# Fitting an Antibody Fv to a Paenibacillus Regulator

The target is a putative transcriptional regulator from Paenibacillus, and the sequence used here may be only one domain of it.

Target sequence: MELTVRIRLKDILQERNMSQHQLAKLTDLRPSTISDLCKPTISRVYLSTIAVICGALNISVNDLIVMEPPIPS

The binder is an antibody Fv, a VH domain paired with a VL domain.

Starting sequences: VH: QVQLVQSGAEVKKPGSSVKVSCKASGYTISKRYLHWVRQAPGQGLEWIGWIDAGEDATEYNEKFKGKATITADESTNTAYMELSSLRSEDTAVYYCARTYPFILFAYWGQGTLVTVSS VL: DIQMTQSPSTLSASVGDRVTITCRSSQSFSARNSKLLLEWYQQKPGKAPKLLIYKASILQSGVPARFSGSGSGTEFTLTISSLQPDDFATYYCFQIGDSDDTFGQGTKVEVK

Backbone model:
Amino acid sequence: MELTVRIRLKDILQERNMSQHQLAKLTDLRPSTISDLCKPTISRVYLSTIAVICGALNISVNDLIVMEPPIPS
Amino acid sequence: QVQLVQSGAEVKKPGSSVKVSCKASGYTISKRYLHWVRQAPGQGLEWIGWIDAGEDATEYNEKFKGKATITADESTNTAYMELSSLRSEDTAVYYCARTYPFILFAYWGQGTLVTVSS
Amino acid sequence: DIQMTQSPSTLSASVGDRVTITCRSSQSFSARNSKLLLEWYQQKPGKAPKLLIYKASILQSGVPARFSGSGSGTEFTLTISSLQPDDFATYYCFQIGDSDDTFGQGTKVEVK
Repeated sequence: MELTVRIRLKDILQERNMSQHQLAKLTDLRPSTISDLCKPTISRVYLSTIAVICGALNISVNDLIVMEPPIPS
Repeated sequence: QVQLVQSGAEVKKPGSSVKVSCKASGYTISKRYLHWVRQAPGQGLEWIGWIDAGEDATEYNEKFKGKATITADESTNTAYMELSSLRSEDTAVYYCARTYPFILFAYWGQGTLVTVSS
Repeated sequence: DIQMTQSPSTLSASVGDRVTITCRSSQSFSARNSKLLLEWYQQKPGKAPKLLIYKASILQSGVPARFSGSGSGTEFTLTISSLQPDDFATYYCFQIGDSDDTFGQGTKVEVK
């Protein structure tokens, strides 16, 4: 079983009915940065990008970035 | 420090055009959204549009489509807004404003008065 | 398109009064999203606007604690708990949209 890390940004935006364009404006990030983070092929993200997205959405890092399969607590 | 310094006041005749500049310092203009907002004498604030100079993308309030054109010159770190076919109701103070995370209008230029009169 | 309606349009008050300004959106977002997208600005004559509150309730650095914001969905309030001489100004709400971002029409707070 391979452990992977997934960015849940696309799921979160769908759950909240928030557009990528609204998030880009709220975070002051480029629309392309937001769209790339929503792709399943994303492999790199700056820590500062994580911080600003989490701050904008009032979520924790653990809400945004998850292990697959989940690590037992 | 982030600063936005706008060009000086303009007096224009109806039917002409005007181009207002907004020179940025303390950051690179291609890295942040920059907005234009106007305020007619004794009136409220109206959002005109924004530019992402890094992706060469703009968005306009529907009211200002065909009236305003927003551009940027990365080599001079300056944004521009051009107003065409000026009418007396275009008399206003025009502001540029830069975003900051969570805040659309965190930094403001000093404003540029454009007066349209015969 | 989103329309933001402020009430009252003009408010006469004395130093020490509690002042409440309401901003109402023509469109509803989820309560969670609506708070994230709402800002309050103060403007004095001849000056550029100044940010007071973002995310509906978070005070910008340097803004006095007498200012507070609340609300969600379609209705938001700005409150000044004890009006000071420096607070006579015009106040605007602003909502971040998709391409229909807009200000309220403004509320002028003036000396009674």

Residues are numbered sequentially along each chain, not by an antibody scheme. Every structure and every effect on binding described here is computed, not measured in a laboratory.

The site poses a mixed chemical problem. Target Arg16, Lys25 and Arg30 bring positive charge, target Asp28 brings negative charge, and target Leu26, Val52, Ala56 and Leu57 offer a greasy surface between polar neighbours. A binder has to satisfy the charges without giving up its hold on the nonpolar part. In the starting model, VH Arg32 pairs with target Asp28, VH Asp52 with target Arg30, and VL Asp101 with target Lys25. VH Phe102 covers target Val52, Gly55 and Ala56, while VL Leu36 rests on target Ala56 and Leu57. Each round below tests one or more substitutions on the parent sequence, which is the best design so far.

Round 1. The substitution is VH F102Y, in CDR-H3. It is predicted to leave binding about unchanged, so the parent sequence stays as it is. VH Phe102 sits on target Val52, Gly55 and Ala56, and its backbone hydrogen-bonds with the backbone of target Leu26. Tyr102 keeps all of this in the model and adds a side-chain hydrogen bond to the backbone of target Val52. The likely lesson is that one extra polar contact need not pay when the aromatic ring was already well placed.

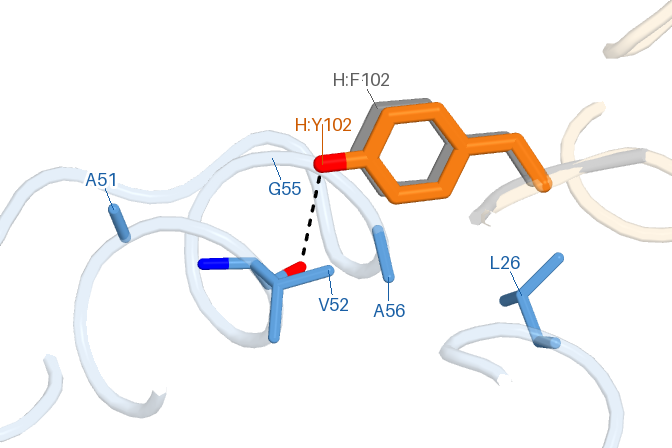
Close-up of VH F102Y beside target Leu26, Ala51, Val52, Gly55 and Ala56, with the old side chain gray, the new one orange and the target's residues blue. Each close-up shows one of several predicted models, with close polar atoms joined by dashes; the text counts only contacts that most of the models share.

Round 2. VH Y33F + E55D + F102Y are tried together. The trio is predicted to bind about as well as the parent sequence, and none of it is carried forward. VH Tyr33, in CDR-H1, packs against target Lys25, Asp28, Leu29 and Pro31 and hydrogen-bonds to the backbone of target Leu29. Phe33 cannot make that hydrogen bond, but its ring still covers target Asp28, Leu29, Arg30 and Pro31. In CDR-H2, VH Glu55 touches target Arg30 and hydrogen-bonds to target Ser32, whereas Asp55 forms a salt bridge with target Arg30. Tyr102 again gains its bond to the backbone of target Val52. Losses and gains may simply offset one another, though the combination cannot show which matter.

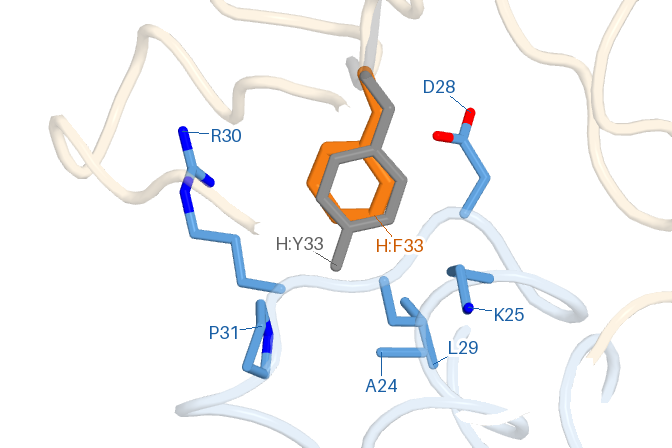
Close-up of VH Y33F beside target Lys25, Asp28, Leu29, Arg30 and Pro31.

Round 3. This round combines VH F102L + L104N with VL D101E. It is predicted to impair binding severely, and the parent sequence is kept. In the parent, VH Phe102 covers the nonpolar patch, VH Leu104 packs on target Lys25, and VL Asp101 in CDR-L3 forms a salt bridge with that same lysine. The model finds no reliable placement for the three replacements, so there are no new contacts to compare. Losing an aromatic ring and a greasy side chain from CDR-H3 is a plausible cause, but the share of each substitution is unknown.

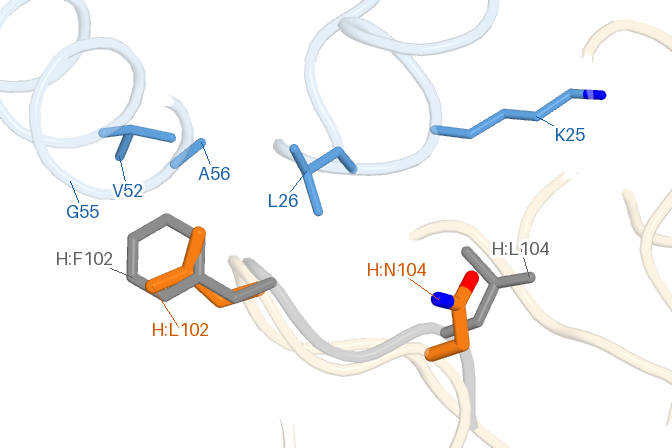
Close-up of VH F102L and L104N beside target Lys25, Leu26, Val52, Gly55 and Ala56.

Round 4. VL F29Y changes a CDR-L1 residue at the margin of the interface. Predicted binding stays level, and the parent sequence does not change. VL Phe29 has only slight contact with target Gln22, while Tyr29 hydrogen-bonds to it in the model. A single polar contact at the margin probably adds little.

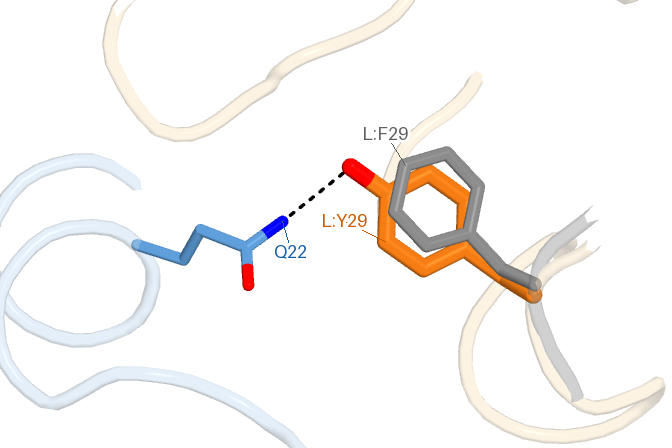
Close-up of VL F29Y beside target Gln22.

Round 5. VH G54E places an acidic side chain in CDR-H2, close to target Arg30. No real change in binding is predicted, and Gly54 remains in the parent sequence. The glycine hardly meets target Arg30; Glu54 packs on it and forms a salt bridge. Since VH Asp52 already pairs with this arginine in the parent, a second acid may be largely redundant.

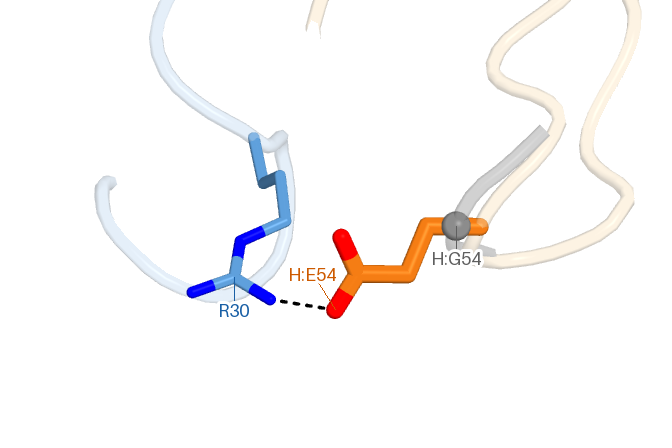
Close-up of VH G54E beside target Arg30.

Round 6. VH S30P alters the start of the CDR-H1 contact region. The substitution is predicted to be neutral for binding and is not carried forward. The backbone of VH residue 30 hydrogen-bonds to target Arg30 with either side chain. The model also loses the salt bridge between VH Asp52 and target Arg30, yet predicted binding does not fall. The contacts alone do not explain why that loss costs nothing.

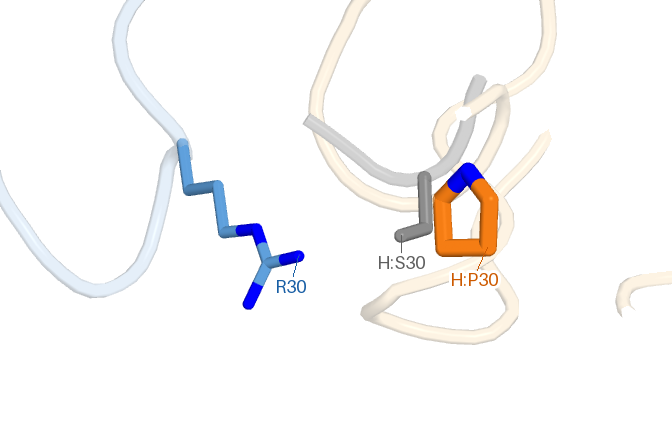
Close-up of VH S30P beside target Arg30.

Round 7. VL R32E + N33T change two neighbouring residues in CDR-L1. Together they are predicted to make no appreciable difference, so the parent sequence stands. VL Arg32 lies close to target Arg16, an unfavourable meeting of like charges. Glu32 removes that clash but touches target Arg16 and Leu57 only lightly. VL Asn33 and Thr33 both hydrogen-bond to the backbone of target Arg16 and pack on target Met18, although Thr33 no longer packs on Arg16 itself. Reversing a charge probably helps little when the new side chain does not engage its partner closely.

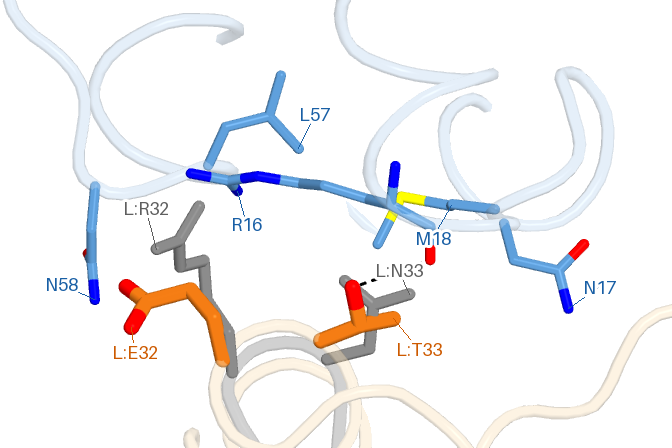
Close-up of VL R32E and N33T beside target Arg16, Asn17, Met18, Leu57 and Asn58.

Round 8. VH E55D is now tested alone. Binding is predicted to remain about the same, and Glu55 stays in the parent sequence. Glu55 packs on target Arg30 and hydrogen-bonds to target Ser32; Asp55 makes only light contact with the arginine here. The charge is the same but the side chain is shorter, which may explain the reduced reach. Asp55 did form a salt bridge in round 2, so its modelled contacts depend on the surrounding sequence or vary between predictions.

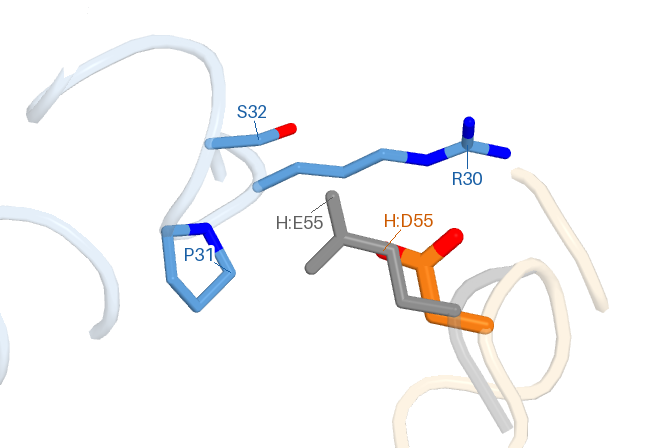
Close-up of VH E55D beside target Arg30, Pro31 and Ser32.

Round 9. VL L36W enlarges a CDR-L1 side chain facing the nonpolar patch. It is predicted to impair binding, and Leu36 is retained. In the parent, VL Leu36 packs on target Ala56 and Leu57. The model does not place Trp36 dependably, so its contacts cannot be read. Because this is a single substitution, the loss belongs to it, and the likeliest reason is that tryptophan is too bulky for the space leucine fills.

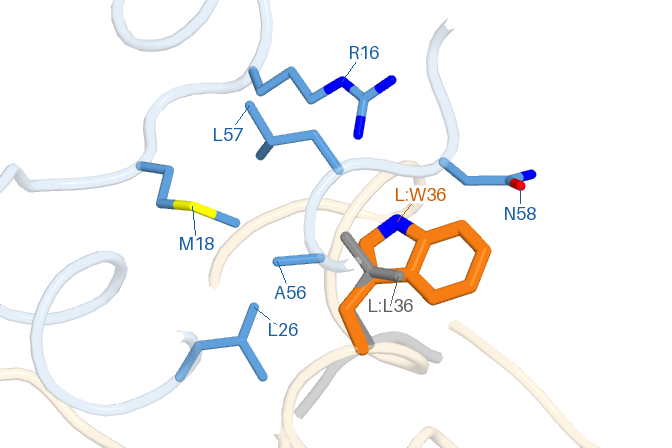
Close-up of VL L36W beside target Arg16, Met18, Leu26, Ala56, Leu57 and Asn58.

Round 10. VH D52Y + E55D change two CDR-H2 residues near target Arg30. The pair is predicted to improve binding, and both substitutions enter the parent sequence. VH Asp52 had formed a salt bridge with target Arg30; Tyr52 instead packs on target Arg30 and Pro31. Asp55 now carries the salt bridge to Arg30, packs on Arg30 and Pro31, and hydrogen-bonds to both the side chain and the backbone of target Ser32. Some contacts from VH Ser30, VL Asn33 and VL Ile96 disappear. E55D alone was neutral, so the gain seems to need Tyr52, either by itself or in partnership with Asp55. An aromatic ring beside an acid suits an arginine next to a proline.

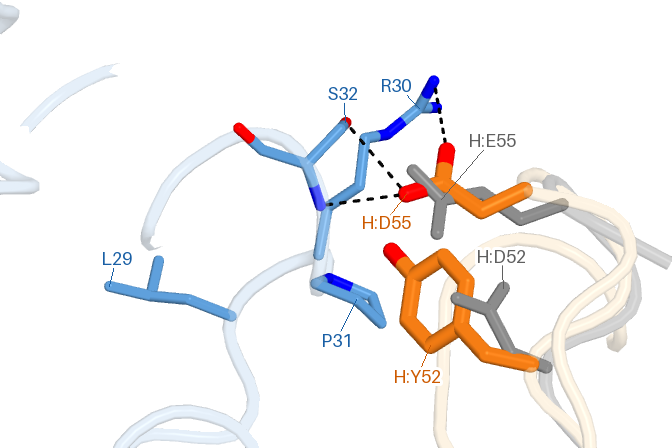
Close-up of VH D52Y and E55D beside target Leu29, Arg30, Pro31 and Ser32.

Round 11. VH Y52D is combined with VL R32W. Binding is predicted to be impaired severely, and neither substitution is kept. Tyr52 packs on target Arg30 and Pro31, while VL Arg32 sits near the like charge of target Arg16. Neither replacement has a trustworthy position in the model. Y52D by itself would recreate the round 8 sequence, which was predicted to match the starting design. The size of this loss therefore points toward Trp32, perhaps because of its bulk, though R32W is never tested alone.

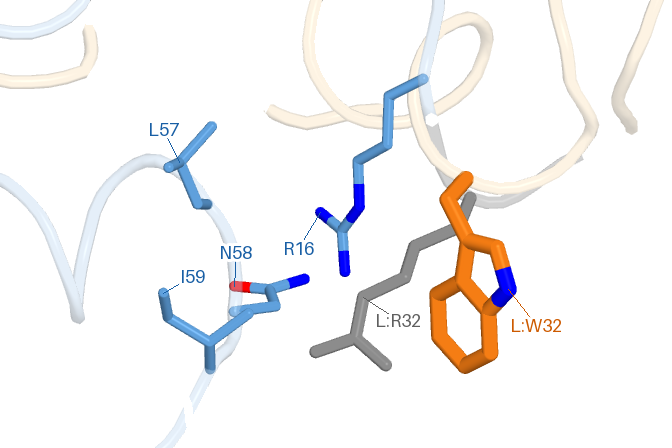
Close-up of VL R32W beside target Arg16, Leu57, Asn58 and Ile59.

Round 12. The substitutions are VL L36F + L37F + D101G. Together they are predicted to impair binding, and the parent sequence is unchanged. VL Leu36 packs on target Ala56, Leu57 and Asn58, but Phe36 keeps only Asn58. Phe37 does better than Leu37, packing on target Met18 and Leu26. Gly101 has no side chain to pair with target Lys25, so the salt bridge from Asp101 is gone. The lost charge pair and the weaker cover at position 36 are both reasonable suspects, and the round cannot separate them.

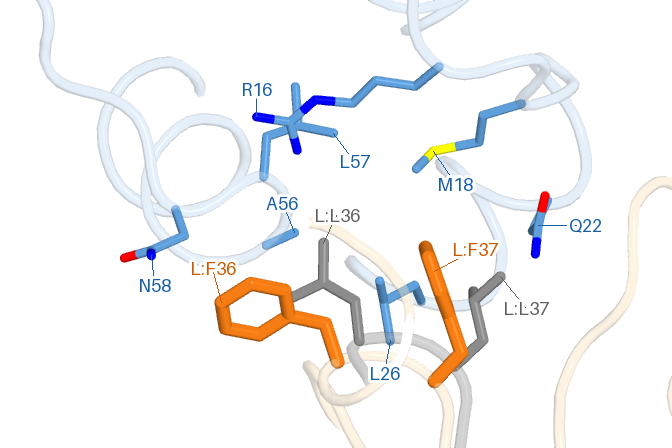
Close-up of VL L36F and L37F beside target Arg16, Met18, Gln22, Leu26, Ala56, Leu57 and Asn58.

Round 13. VH Y52L is joined by VL N33A + I96R. The set is predicted to impair binding by a large margin, and the parent sequence holds. VH Tyr52 packs on target Arg30 and Pro31, VL Asn33 hydrogen-bonds to the backbone of target Arg16, and the backbone of VL Ile96 bonds to target Gln22. The model settles on no clear position for the new residues. Arg96 would bring positive charge near target Lys25, a possible source of repulsion, but blame cannot be divided among the three.

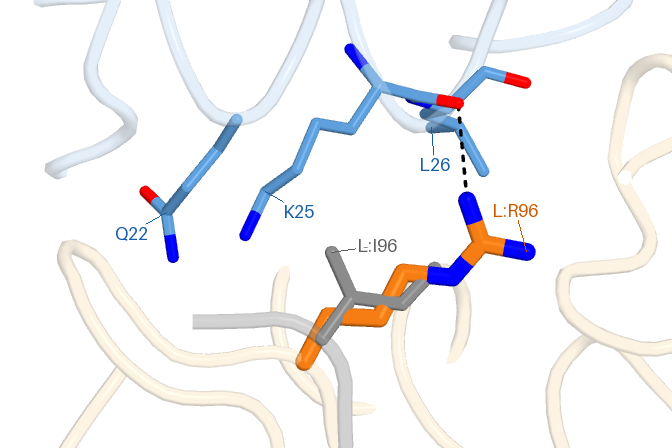
Close-up of VL I96R beside target Gln22, Lys25 and Leu26.

Round 14. VH R32H changes the CDR-H1 residue that faces target Asp28. It is predicted to improve binding by a large margin, and His32 joins the parent sequence. Arg32 had formed a salt bridge with target Asp28; His32 hydrogen-bonds to the same aspartate and packs on it. The backbone of VH Tyr33 also gains a hydrogen bond to target Asp28, while VH Thr99 exchanges its hydrogen bond there for packing. As a single substitution, R32H earns the credit. Histidine's smaller, aromatic side chain may fit closely against the aspartate while still offering it a polar partner.

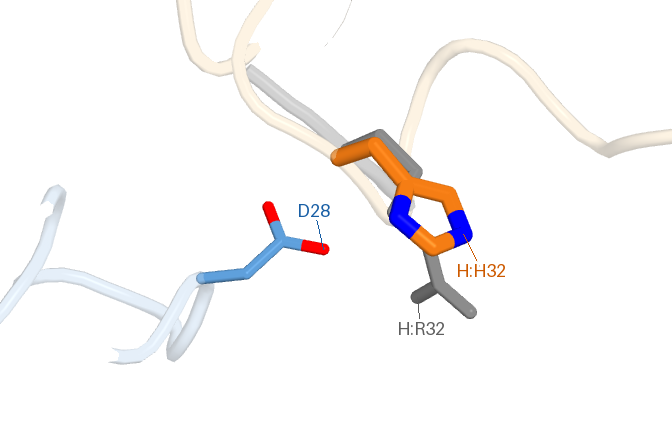
Close-up of VH R32H beside target Asp28.

Round 15. VH S30G + Y33F + F102Y are introduced together. They are predicted to improve binding, and all three are carried forward. Gly30 makes only slight contact with target Arg30, where Ser30 had no lasting contact in this parent. Phe33 gives up the hydrogen bond to the backbone of target Leu29 but still packs on target Ala24, Lys25, Asp28 and Pro31. Tyr102 adds its hydrogen bond to the backbone of target Val52, and VH Trp50 now packs on target Lys25. F102Y alone was neutral on the starting design, so that bond does not by itself explain the gain. The contacts leave the cause open.

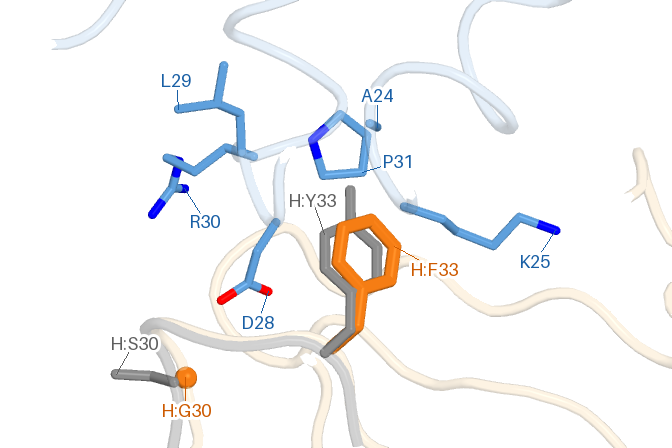
Close-up of VH S30G and Y33F beside target Ala24, Lys25, Asp28, Leu29, Arg30 and Pro31.

Round 16. VH H35V is paired with VL K55H. The pair is predicted to impair binding severely and is not adopted. VH His35 barely meets target Lys25, and Val35 has no lasting contact. VL Lys55, in CDR-L2, hydrogen-bonds to target Asn58 and to the backbone of target Gly55 and packs on target Ala56; His55 only grazes target Leu26 and Gly55. The shorter histidine probably cannot replace lysine's reach, but H35V may contribute too.

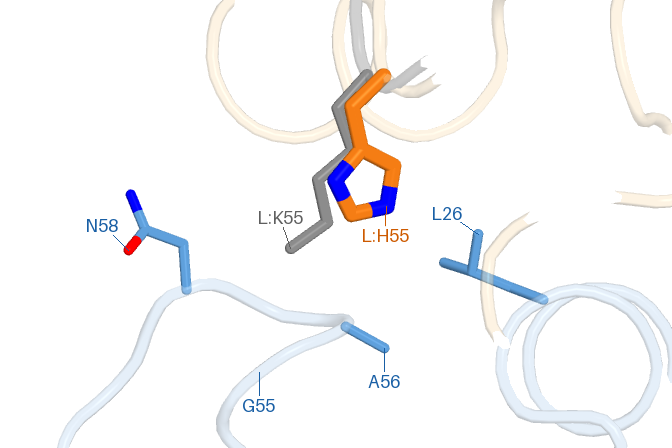
Close-up of VL K55H beside target Leu26, Gly55, Ala56 and Asn58.

The best design overall is the parent sequence left by round 15. It carries VH S30G + R32H + Y33F + D52Y + E55D + F102Y, its VL is unchanged, and it is predicted to bind far better than the starting design.

Final sequences: VH: QVQLVQSGAEVKKPGSSVKVSCKASGYTIGKHFLHWVRQAPGQGLEWIGWIYAGDDATEYNEKFKGKATITADESTNTAYMELSSLRSEDTAVYYCARTYPYILFAYWGQGTLVTVSS VL: DIQMTQSPSTLSASVGDRVTITCRSSQSFSARNSKLLLEWYQQKPGKAPKLLIYKASILQSGVPARFSGSGSGTEFTLTISSLQPDDFATYYCFQIGDSDDTFGQGTKVEVK

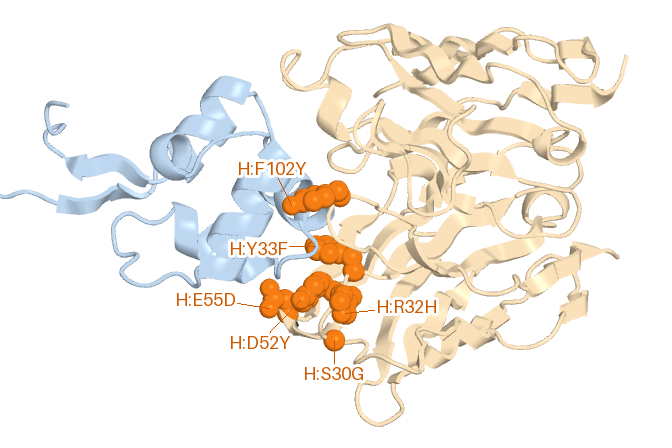
The whole final complex, with the target pale blue, the binder pale orange, and the side chains that differ from the start shown as orange spheres.

What does this target want from a binder? Opposite target Asp28, the predictions favor histidine over arginine at VH 32, the clearest single gain. Around target Arg30 and Pro31, they favor an aromatic Tyr52 with an acidic Asp55 in VH, judged as a pair; adding acid at VH 54 brings nothing in the starting design. VH 33 should stay aromatic, since tyrosine and phenylalanine both serve. The same holds at VH 102 over the nonpolar patch, where leucine appears only in a failing combination.

On the VL side, Leu36 is best left alone: tryptophan impairs predicted binding by itself, and phenylalanine appears in a weaker group. Asp101, paired with target Lys25, and Lys55, reaching target Asn58, also look worth keeping, though every change there came with others. VL 32 tolerates arginine or glutamate, while tryptophan is suspect. Above all, the predictions advise against counting contacts: several added hydrogen bonds and a salt bridge changed nothing, so what matters is whether a new side chain suits its neighbours.